Mutating a nanobody against a DUF86 domain-containing protein

The target, a bacterial DUF86 domain-containing protein: MTNPSPLPRLTDIVEAIERIYKALGNISTFDDFKTDWQLQWIVERGVEIVSEASRHLSVELKERHPDIPWPKVAGIGNIIRHDYENVSLPIMWRLLEEYLPALEKVCRHELEVEIARRKTQQ

The starting nanobody, numbered sequentially like the target: QVQLQESGGGLEQAGDSLRLSCAASGLSVLFSNMGWFRQAPGKEREFVAYIRGGYGDTYYTNSVKGRFTISRDNAKNTVYLQMNSLKPEDTAVYYCARGNPNGDPTDPEGYEYWGQGTQVTVSS

Computed backbone of the complex, before any changes:
């Protein structure tokens, strides 16, 4: 029995995180983020992509990385879609600072493993 | 306004250690590709070390591998260069820089913001 390849979802996560960080490169504080609606929209879209792709990763993959708060990653997209008063901005900022670097590291590692596996199978 | 300010340079003897700091404002060291370069008198600015934004993988020029370590402290928005086993040939002005997202990390032209530099002098 084989699980579907995680390759498309891991790729989506890594690419989205890279774009988020490129967009954030010229600010350093939450106040900078809080006052820039264009940047908020870019980051929100990127975070939605990360959230949705993470929901399609297998339980087995997630169990290899218990330090990642997978339920919080999966849930942030729903919070964004229902945020009418920007109450999600501090939550999203915490995700960017605290969780996305670790998530990127995990997803790049799993991506490398899957690519290596495919090379041995042809 | 982007500013990079290096500090921690000085006079050292060969074999000693020194840590350089690069305090940043107007950019995030967590989200930025950051590099250290050095320039000895009469020579071109040369690549020393690099840390990738986000993921944080590091690269070093061959002459400093195993002796120098680049790191960052995101809470202080600061990049460091720990320089161990110093040699006279490490004598130079050291510059901190923020790289372009798609720039070559070893090429000074791949960097868009630069600090003013800090002098490191190593005597034998």
């Amino acid at each position: 029995m084989t699980n579907p390849s995680p390759l498309p979802r891991l790729t989506d996560i890594v690419e989205a995180i890279e774009r988020i960080y490129k967009a954030l490169g010229n600010i350093s504080t939450f106040d900078d983020f809080k006052t820039d609606w264009q940047l908020q929209w870019i980051v929100e879209r990127g975070v939605e992509i990360v959230s949705e792709a993470s929901r399609h990763l297998s339980v087995e993959l997630k169990e290899r990385h218990p330090d990642i708060p997978w339920p919080k990653v999966a849930g942030i997209g729903n919070i964004i879609r229902h945020d009418y008063e920007n109450v999600s901005l501090p939550i999203m900022w915490r995700l960017l600072e605290e969780y996305l670097p670790a998530l990127e590291k995990v997803c790049r590692h799993e991506l490398e493993v899957e690519i290596a596996r495919r090379k041995t199978q042809q | 306004q982007v500013q990079l300010q290096e500090s921690g340079g000085g006079l050292e003897q060969a074999g000693d250690s020194l840590r350089l700091s690069c305090a940043a404002s107007g950019l995030s060291v967590l989200f930025s590709n950051m590099g250290w370069f050095r320039q000895a008198p009469g020579k071109e600015r040369e690549f020393v070390a690099y840390i990738r934004g986000g993921y944080g993988d590091t690269y070093y020029t061959n002459s400093v591998k195993g002796r120098f370590t680049i790191s960052r402290d995101n809470a202080k928005n600061t990049v460091y260069l720990q320089m161990n086993s110093l040699k006279p040939e490490d004598t130079a002005v050291y510059y901190c820089a923020r790289g372009n997202p798609n720039g070559d990390p070893t090429d000074p032209e791949g960097y868009e913001y630069w600090g003013q530099g800090t002098q490191v002098t190593v005597s034998s």

All structures here are modelled, and every effect on binding is predicted from those models rather than measured.

Round 1. The starting nanobody has no reliable pose, so its residues have no assigned contacts. What does G26Y+S32G+R98I, spanning CDR1 and CDR3, do?

Prediction: The variant is expected to be a weaker binder. It also lacks a reliable pose, so contacts offer no explanation. The starting design remains the incumbent.

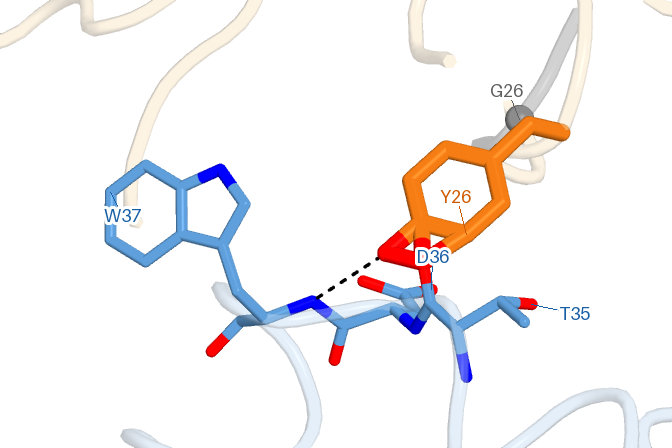
G26Y near target Thr35, Asp36 and Trp37, with the old binder laid onto the new pose (old side chain gray, new orange, target blue). Each close-up shows one of several predicted models, with close polar atoms joined by dashes; only those that persist from model to model count as bonds in the text.

Round 2. What happens with S28K+S32N, which replaces two CDR1 serines that have no established partners?

Prediction: The pair is predicted to stabilize the complex greatly and becomes the incumbent. A defined pose emerges, with binder Lys28 lying against target Ser28 and Trp93 and forming a salt bridge with Glu97. Binder Asn32 hydrogen-bonds to the target's Gly25 backbone. Both probably help fix CDR1 in place, though neither is tested alone.

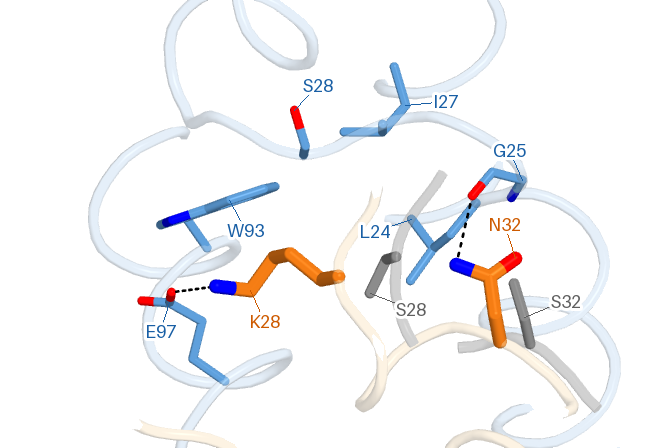
S28K+S32N with target Gly25, Ser28, Trp93 and Glu97.

Round 3. Binder Gly53 in CDR2 has no lasting contact, and Asn102 in CDR3 grazes target Lys22. How does G53K+N102D fare?

Prediction: Computed binding is essentially unchanged, and the incumbent stays. Lys53 rests on target Tyr21, Asp102 forms a salt bridge with Lys22, and binder Asn32 and Arg98 gain contacts with target Gly25. However, binder Phe31 loses target Leu96, which may offset these gains.

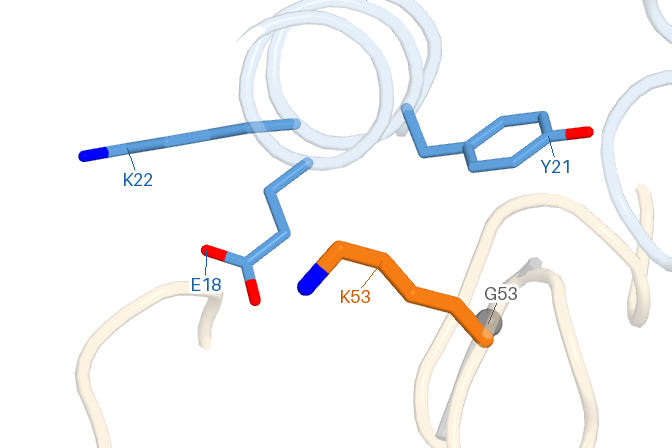
G53K with target Glu18, Tyr21 and Lys22.

Round 4. Binder Lys28 pairs with target Glu97, Asn32 bonds to Gly25, and Asn102 brushes Lys22. What follows from K28S+N32S+N102G?

Prediction: This is expected to hurt badly, and the variant is dropped. No dependable pose remains. Restoring both original serines probably removes CDR1's polar anchors, although N102G may contribute.

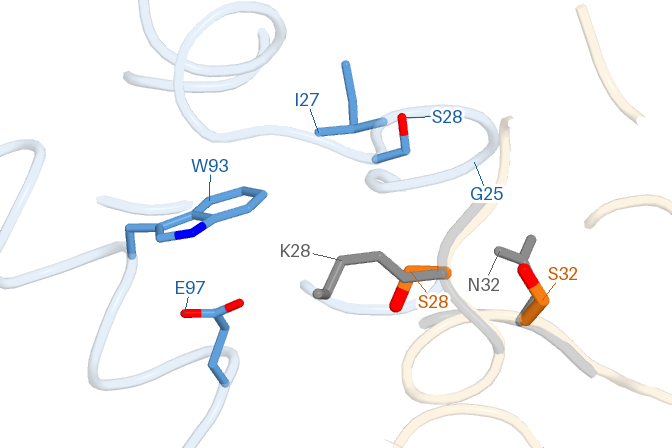
K28S+N32S laid onto the earlier pose, with target Gly25, Ser28, Trp93 and Glu97.

Round 5. Binder Lys28 contacts target Ser28, Trp93 and Glu97, while Tyr55 in CDR2 lies across target Glu104, Lys105 and Arg108. What is the effect of K28N+Y55N?

Prediction: The change is computed to be unfavorable, so the incumbent holds. Asn28 keeps only target Ser28, and Asn55 no longer reaches Arg108. Binder Asp57 gains a salt bridge with target Lys105, but this apparently cannot make up for a short, neutral residue replacing Lys28.

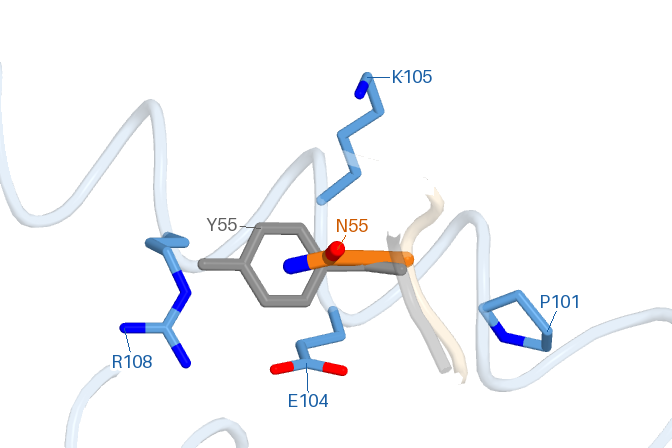
Y55N with target Pro101, Glu104, Lys105 and Arg108.

Round 6. Binder Leu27 in CDR1 skims target Asn26 and Ser28, and binder Pro101 in CDR3 skims Lys22. What does L27E+P101D do?

Prediction: It is predicted to destabilize the complex severely and is discarded. The pose becomes uncertain. Such light contacts explain little, though losing proline's rigidity could alter the shape of CDR3.

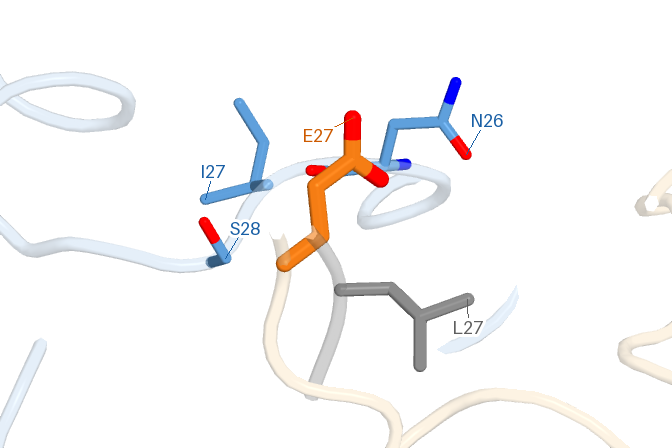
L27E laid onto the earlier pose, with target Asn26, Ile27 and Ser28.

Round 7. Binder Leu27 sits lightly against target Asn26 and Ser28, as does Gly54 in CDR2 against target Tyr21 and Pro101. How about L27F+G54R?

Prediction: A much weaker binder is expected, with no settled pose, and the incumbent stays. Arginine may not fit where glycine approaches the target helices, but the phenylalanine could also be responsible.

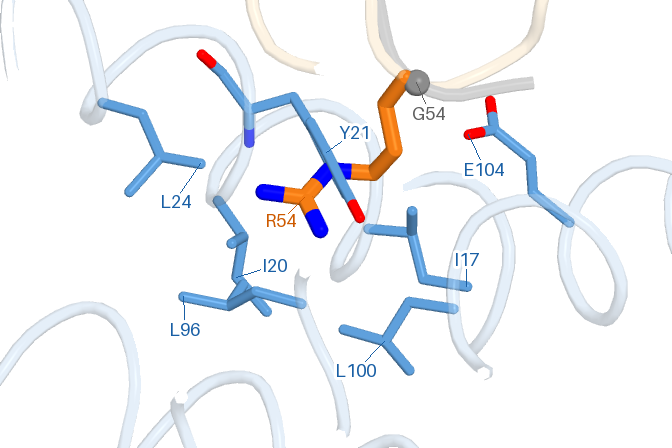
G54R laid onto the earlier pose, with target Tyr21, Leu24, Leu96 and Glu104.

Round 8. In CDR2, Tyr55 covers target Glu104, Lys105 and Arg108, while Gly53 and Asp57 have no regular partners. What comes of G53A+Y55S+D57S?

Prediction: The combination is computed to be favorable and becomes the incumbent. Ser55 stays against Glu104 and Lys105 and hydrogen-bonds to Glu104 through its backbone. Ala53 brushes target Tyr21 and Glu104, and Ser57 brushes Arg108. Binder Asn102 now hydrogen-bonds to target Lys22, while binder Arg52 meets the similarly charged Arg108. A smaller residue at 55 may let the loop sit closer, but the credit is shared.

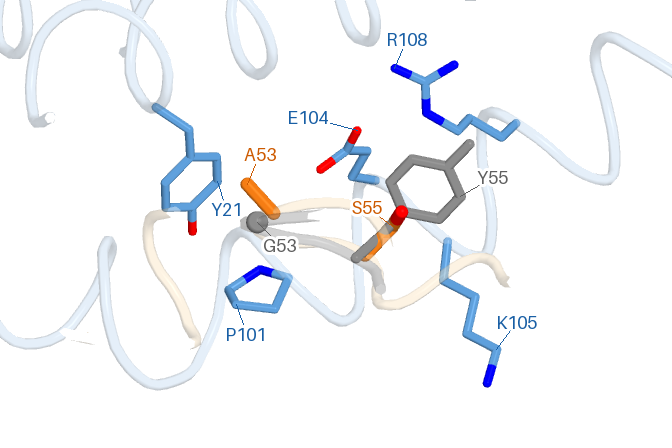
Y55S+G53A with target Tyr21, Glu104, Lys105 and Arg108.

Round 9. Binder Asn33 in CDR1 makes no consistent contact, and Asn102 hydrogen-bonds to target Lys22. What does N33D+N102R change?

Prediction: It is expected neither to help nor to hurt, and is not kept. Neither new residue holds a contact. Binder Ala53 settles onto target Tyr21 and the backbone of binder Pro101 bonds to Lys22, perhaps compensating for the lost hydrogen bond.

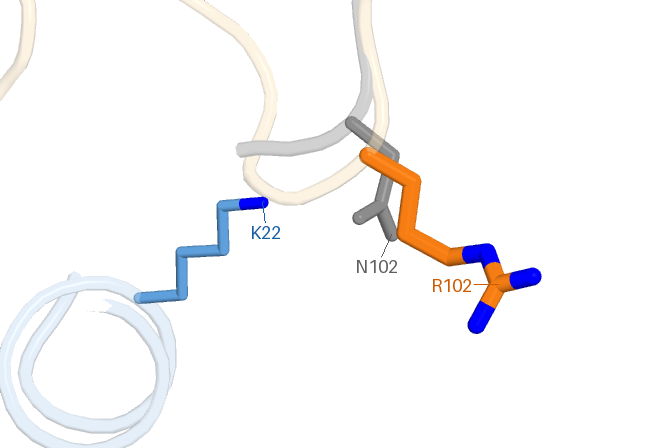
N102R with target Lys22.

Round 10. Binder Arg52 in CDR2 presses against target Arg108, while Glu112 in CDR3 has no persistent contact. What is the result of R52S+E112D?

Prediction: This is predicted to stabilize the complex, giving a new incumbent. Neither replacement engages the target steadily, but binder Ala53 now rests on target Tyr21. Relief of repulsion between the arginines is the likeliest reason, although E112D is not tested separately.

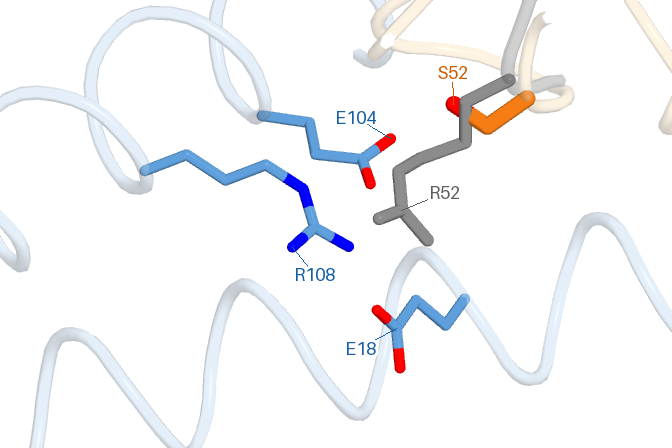
R52S with target Glu18, Glu104 and Arg108.

Round 11. Binder Lys28 reaches target Ser28, Trp93 and Glu97, and Ala53 contacts Tyr21. How does K28N+A53G compare?

Prediction: It is computed to be strongly unfavorable and is set aside. Asn28 again retains only target Ser28, while Gly53 leaves Tyr21 and merely grazes Glu104. Both variants carrying K28N lose ground, suggesting that lysine's length and charge matter, though the missing alanine methyl may add to this loss.

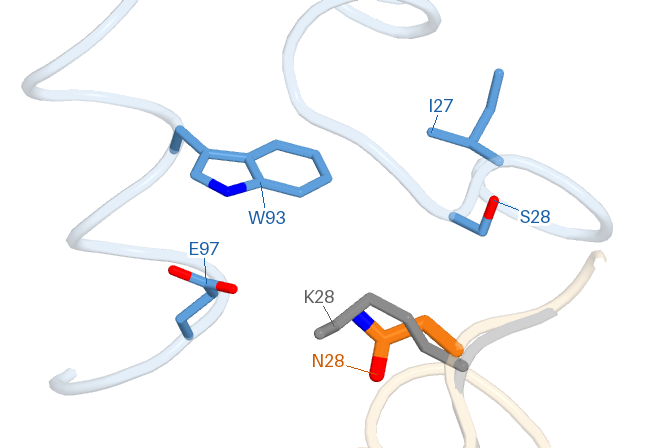
K28N with target Ser28, Trp93 and Glu97.

Round 12. Binder Phe31 in CDR1 nestles among target Tyr21, Leu24, Trp93 and Leu96. Ser55 bonds to target Glu104, and Arg98 to target Asn26. What does F31R+S55R+R98K do?

Prediction: The variant is expected to be a far weaker binder and is not adopted. It has no convincing pose. Plausible causes include a charge in Phe31's hydrophobic site and an arginine near target Lys105 and Arg108.

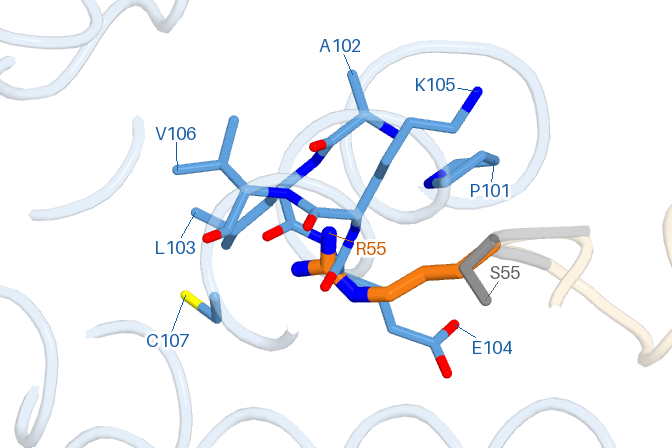
S55R laid onto the earlier pose, with target Pro101, Glu104 and Lys105.

Round 13. Binder Leu30 in CDR1 lies on target Glu97 and Pro101, beside Phe31 in its hydrophobic site. What happens with L30D+F31Y?

Prediction: The pair is predicted to destabilize the complex sharply, leaving no reliable pose, so the incumbent stands. Aspartate would bring negative charge beside Glu97, and tyrosine's hydroxyl might be buried without a partner. Either could account for the result.

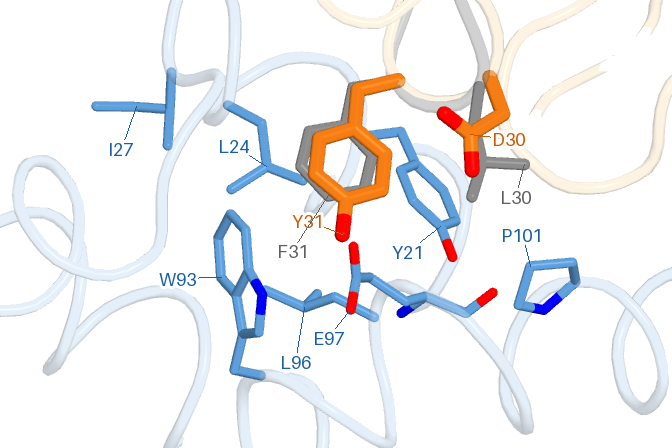
L30D+F31Y laid onto the earlier pose, with target Tyr21, Trp93, Leu96, Glu97 and Pro101.

Round 14. Binder Gly54 lightly contacts target Tyr21, Pro101 and Glu104, and Asn102 grazes Lys22. How does G54T+N102Y fare?

Prediction: It is expected to hurt greatly and is dropped, with its pose unresolved. Position 102 has accepted aspartate and arginine in other combinations, so suspicion falls more on position 54, where space or backbone geometry may require glycine.

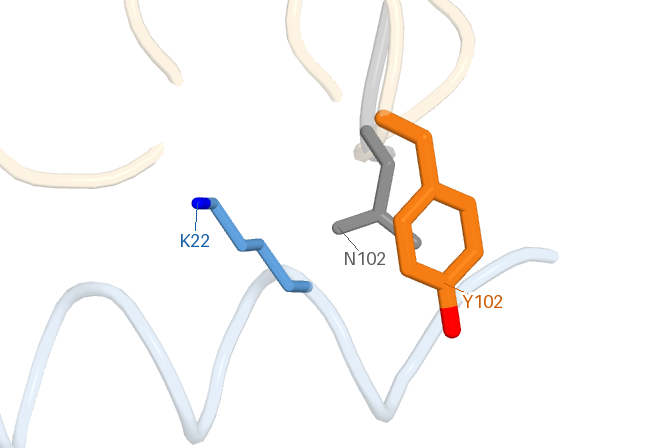
N102Y laid onto the earlier pose, with target Lys22.

Round 15. Binder Leu30 contacts target Glu97 and Pro101, while Ser57 just reaches Arg108. What follows from L30K+S57E?

Prediction: These mutations are computed to be highly unfavorable, and the incumbent remains. Although each places a charge near an opposite one, no clear pose survives. Leucine's nonpolar packing may be worth more than a possible salt bridge.

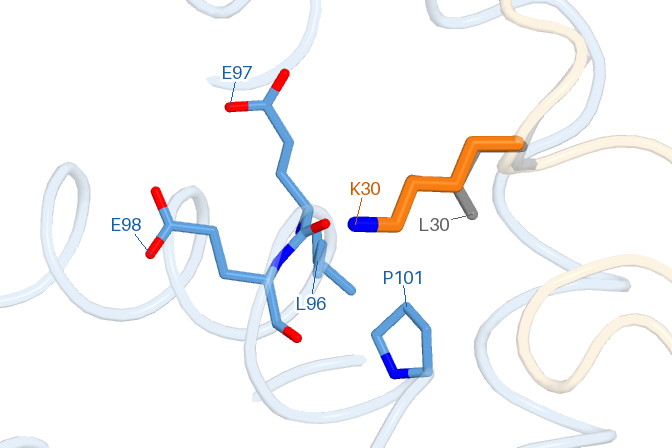
L30K laid onto the earlier pose, with target Leu96, Glu97 and Pro101.

Round 16. Binder Leu27 brushes target Asn26 and Ser28, and Ser57 brushes Arg108. What is the effect of L27M+S57T?

Prediction: Expected binding stays about level, and the pair is not carried forward. Met27 and Thr57 keep the same faint contacts, as might be anticipated for conservative mutations at the rim of the interface.

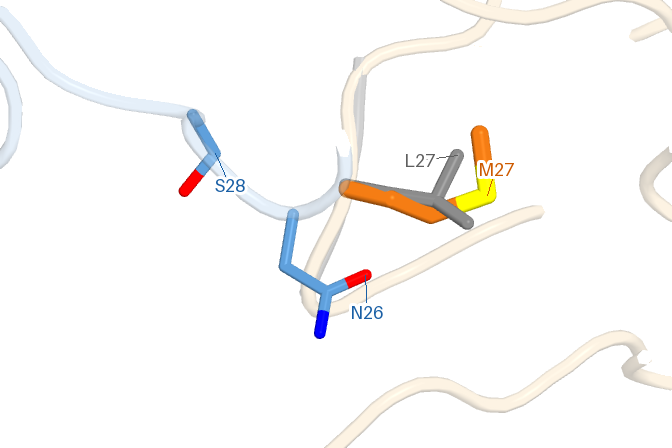
L27M with target Asn26 and Ser28.

Round 17. Binder Ser55 contacts target Lys105 and bonds to Glu104. In CDR3, Pro101 rests on target Lys22 and Thr106 has no stable contact. What does S55Y+P101R+T106Y do?

Prediction: A much weaker binder is expected, so the incumbent stays. Tyr55 regains target Arg108 but loses the backbone hydrogen bond to Glu104. Arg101 lies against target Lys22 and Ala23 and bonds to their backbones, while Tyr106 finds no lasting partner. The added contacts apparently do not repay the lost bond or proline's rigidity.

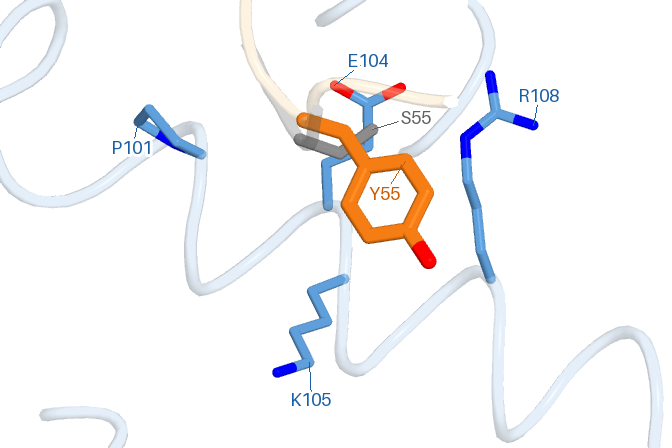
S55Y with target Pro101, Glu104, Lys105 and Arg108.

Round 18. Binder Leu30 sits on target Glu97 and Pro101, Ala53 on Tyr21, and Ser55 on Glu104 and Lys105. How does L30R+A53V+S55D compare?

Prediction: The set is predicted to destabilize the complex greatly and is discarded. No trustworthy pose is found. Another charged residue may be spoiling Leu30's packing, though branched valine at 53 or aspartate beside target Glu104 could also hurt.

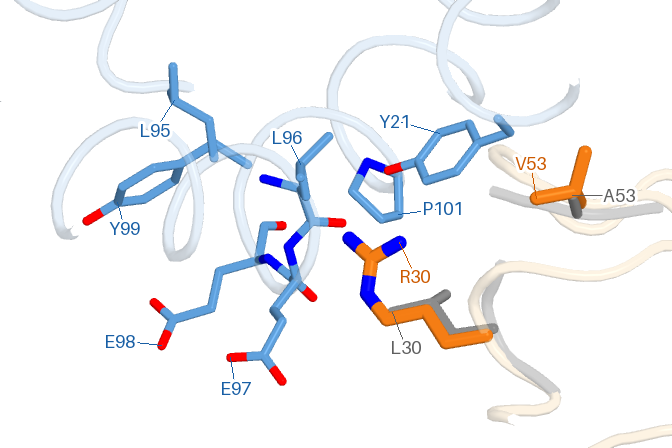
L30R+A53V laid onto the earlier pose, with target Tyr21, Leu96, Glu97 and Pro101.

The best design is the incumbent from round 10, carrying S28K+S32N+R52S+G53A+Y55S+D57S+E112D. It has a confidently modelled interface and is expected to be a far stronger binder than the start.

Its sequence: QVQLQESGGGLEQAGDSLRLSCAASGLKVLFNNMGWFRQAPGKEREFVAYISAGSGSTYYTNSVKGRFTISRDNAKNTVYLQMNSLKPEDTAVYYCARGNPNGDPTDPEGYDYWGQGTQVTVSS

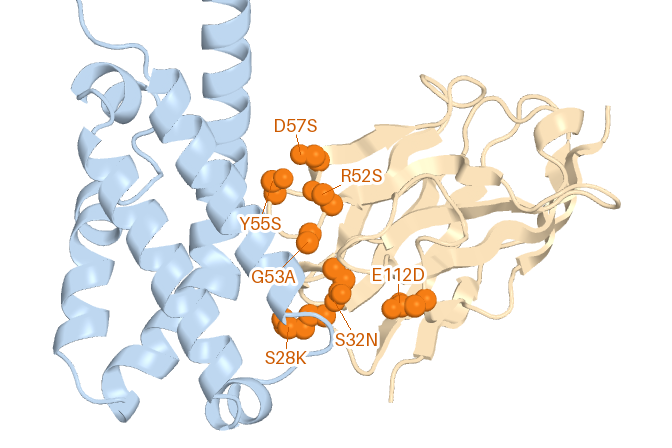
The whole final complex, with the target pale blue, the binder pale orange and side chains that differ from the start as orange spheres.

Because the mutations come in groups, individual preferences are inferences. The predictions favor a binder anchored through CDR1: a long, positive Lys28 reaching target Trp93 and Glu97, a nonpolar Leu30 on target Glu97 and Pro101, an aromatic Phe31 among target Tyr21, Leu24, Trp93 and Leu96, and a polar Asn32 bonding to the target's Gly25 backbone.

In CDR2 they favor small residues, with Ala53 on target Tyr21, glycine at 54, and Ser55 offering its backbone to target Glu104. CDR3 adds Arg98 bonding to target Asn26 and Pro101 resting on target Lys22, while binder positions 27, 57 and 102 tolerate some variation. The predictions argue against shortening Lys28, placing charge at 30 or 31, enlarging 54 or 55, and setting a positive side chain against target Arg108.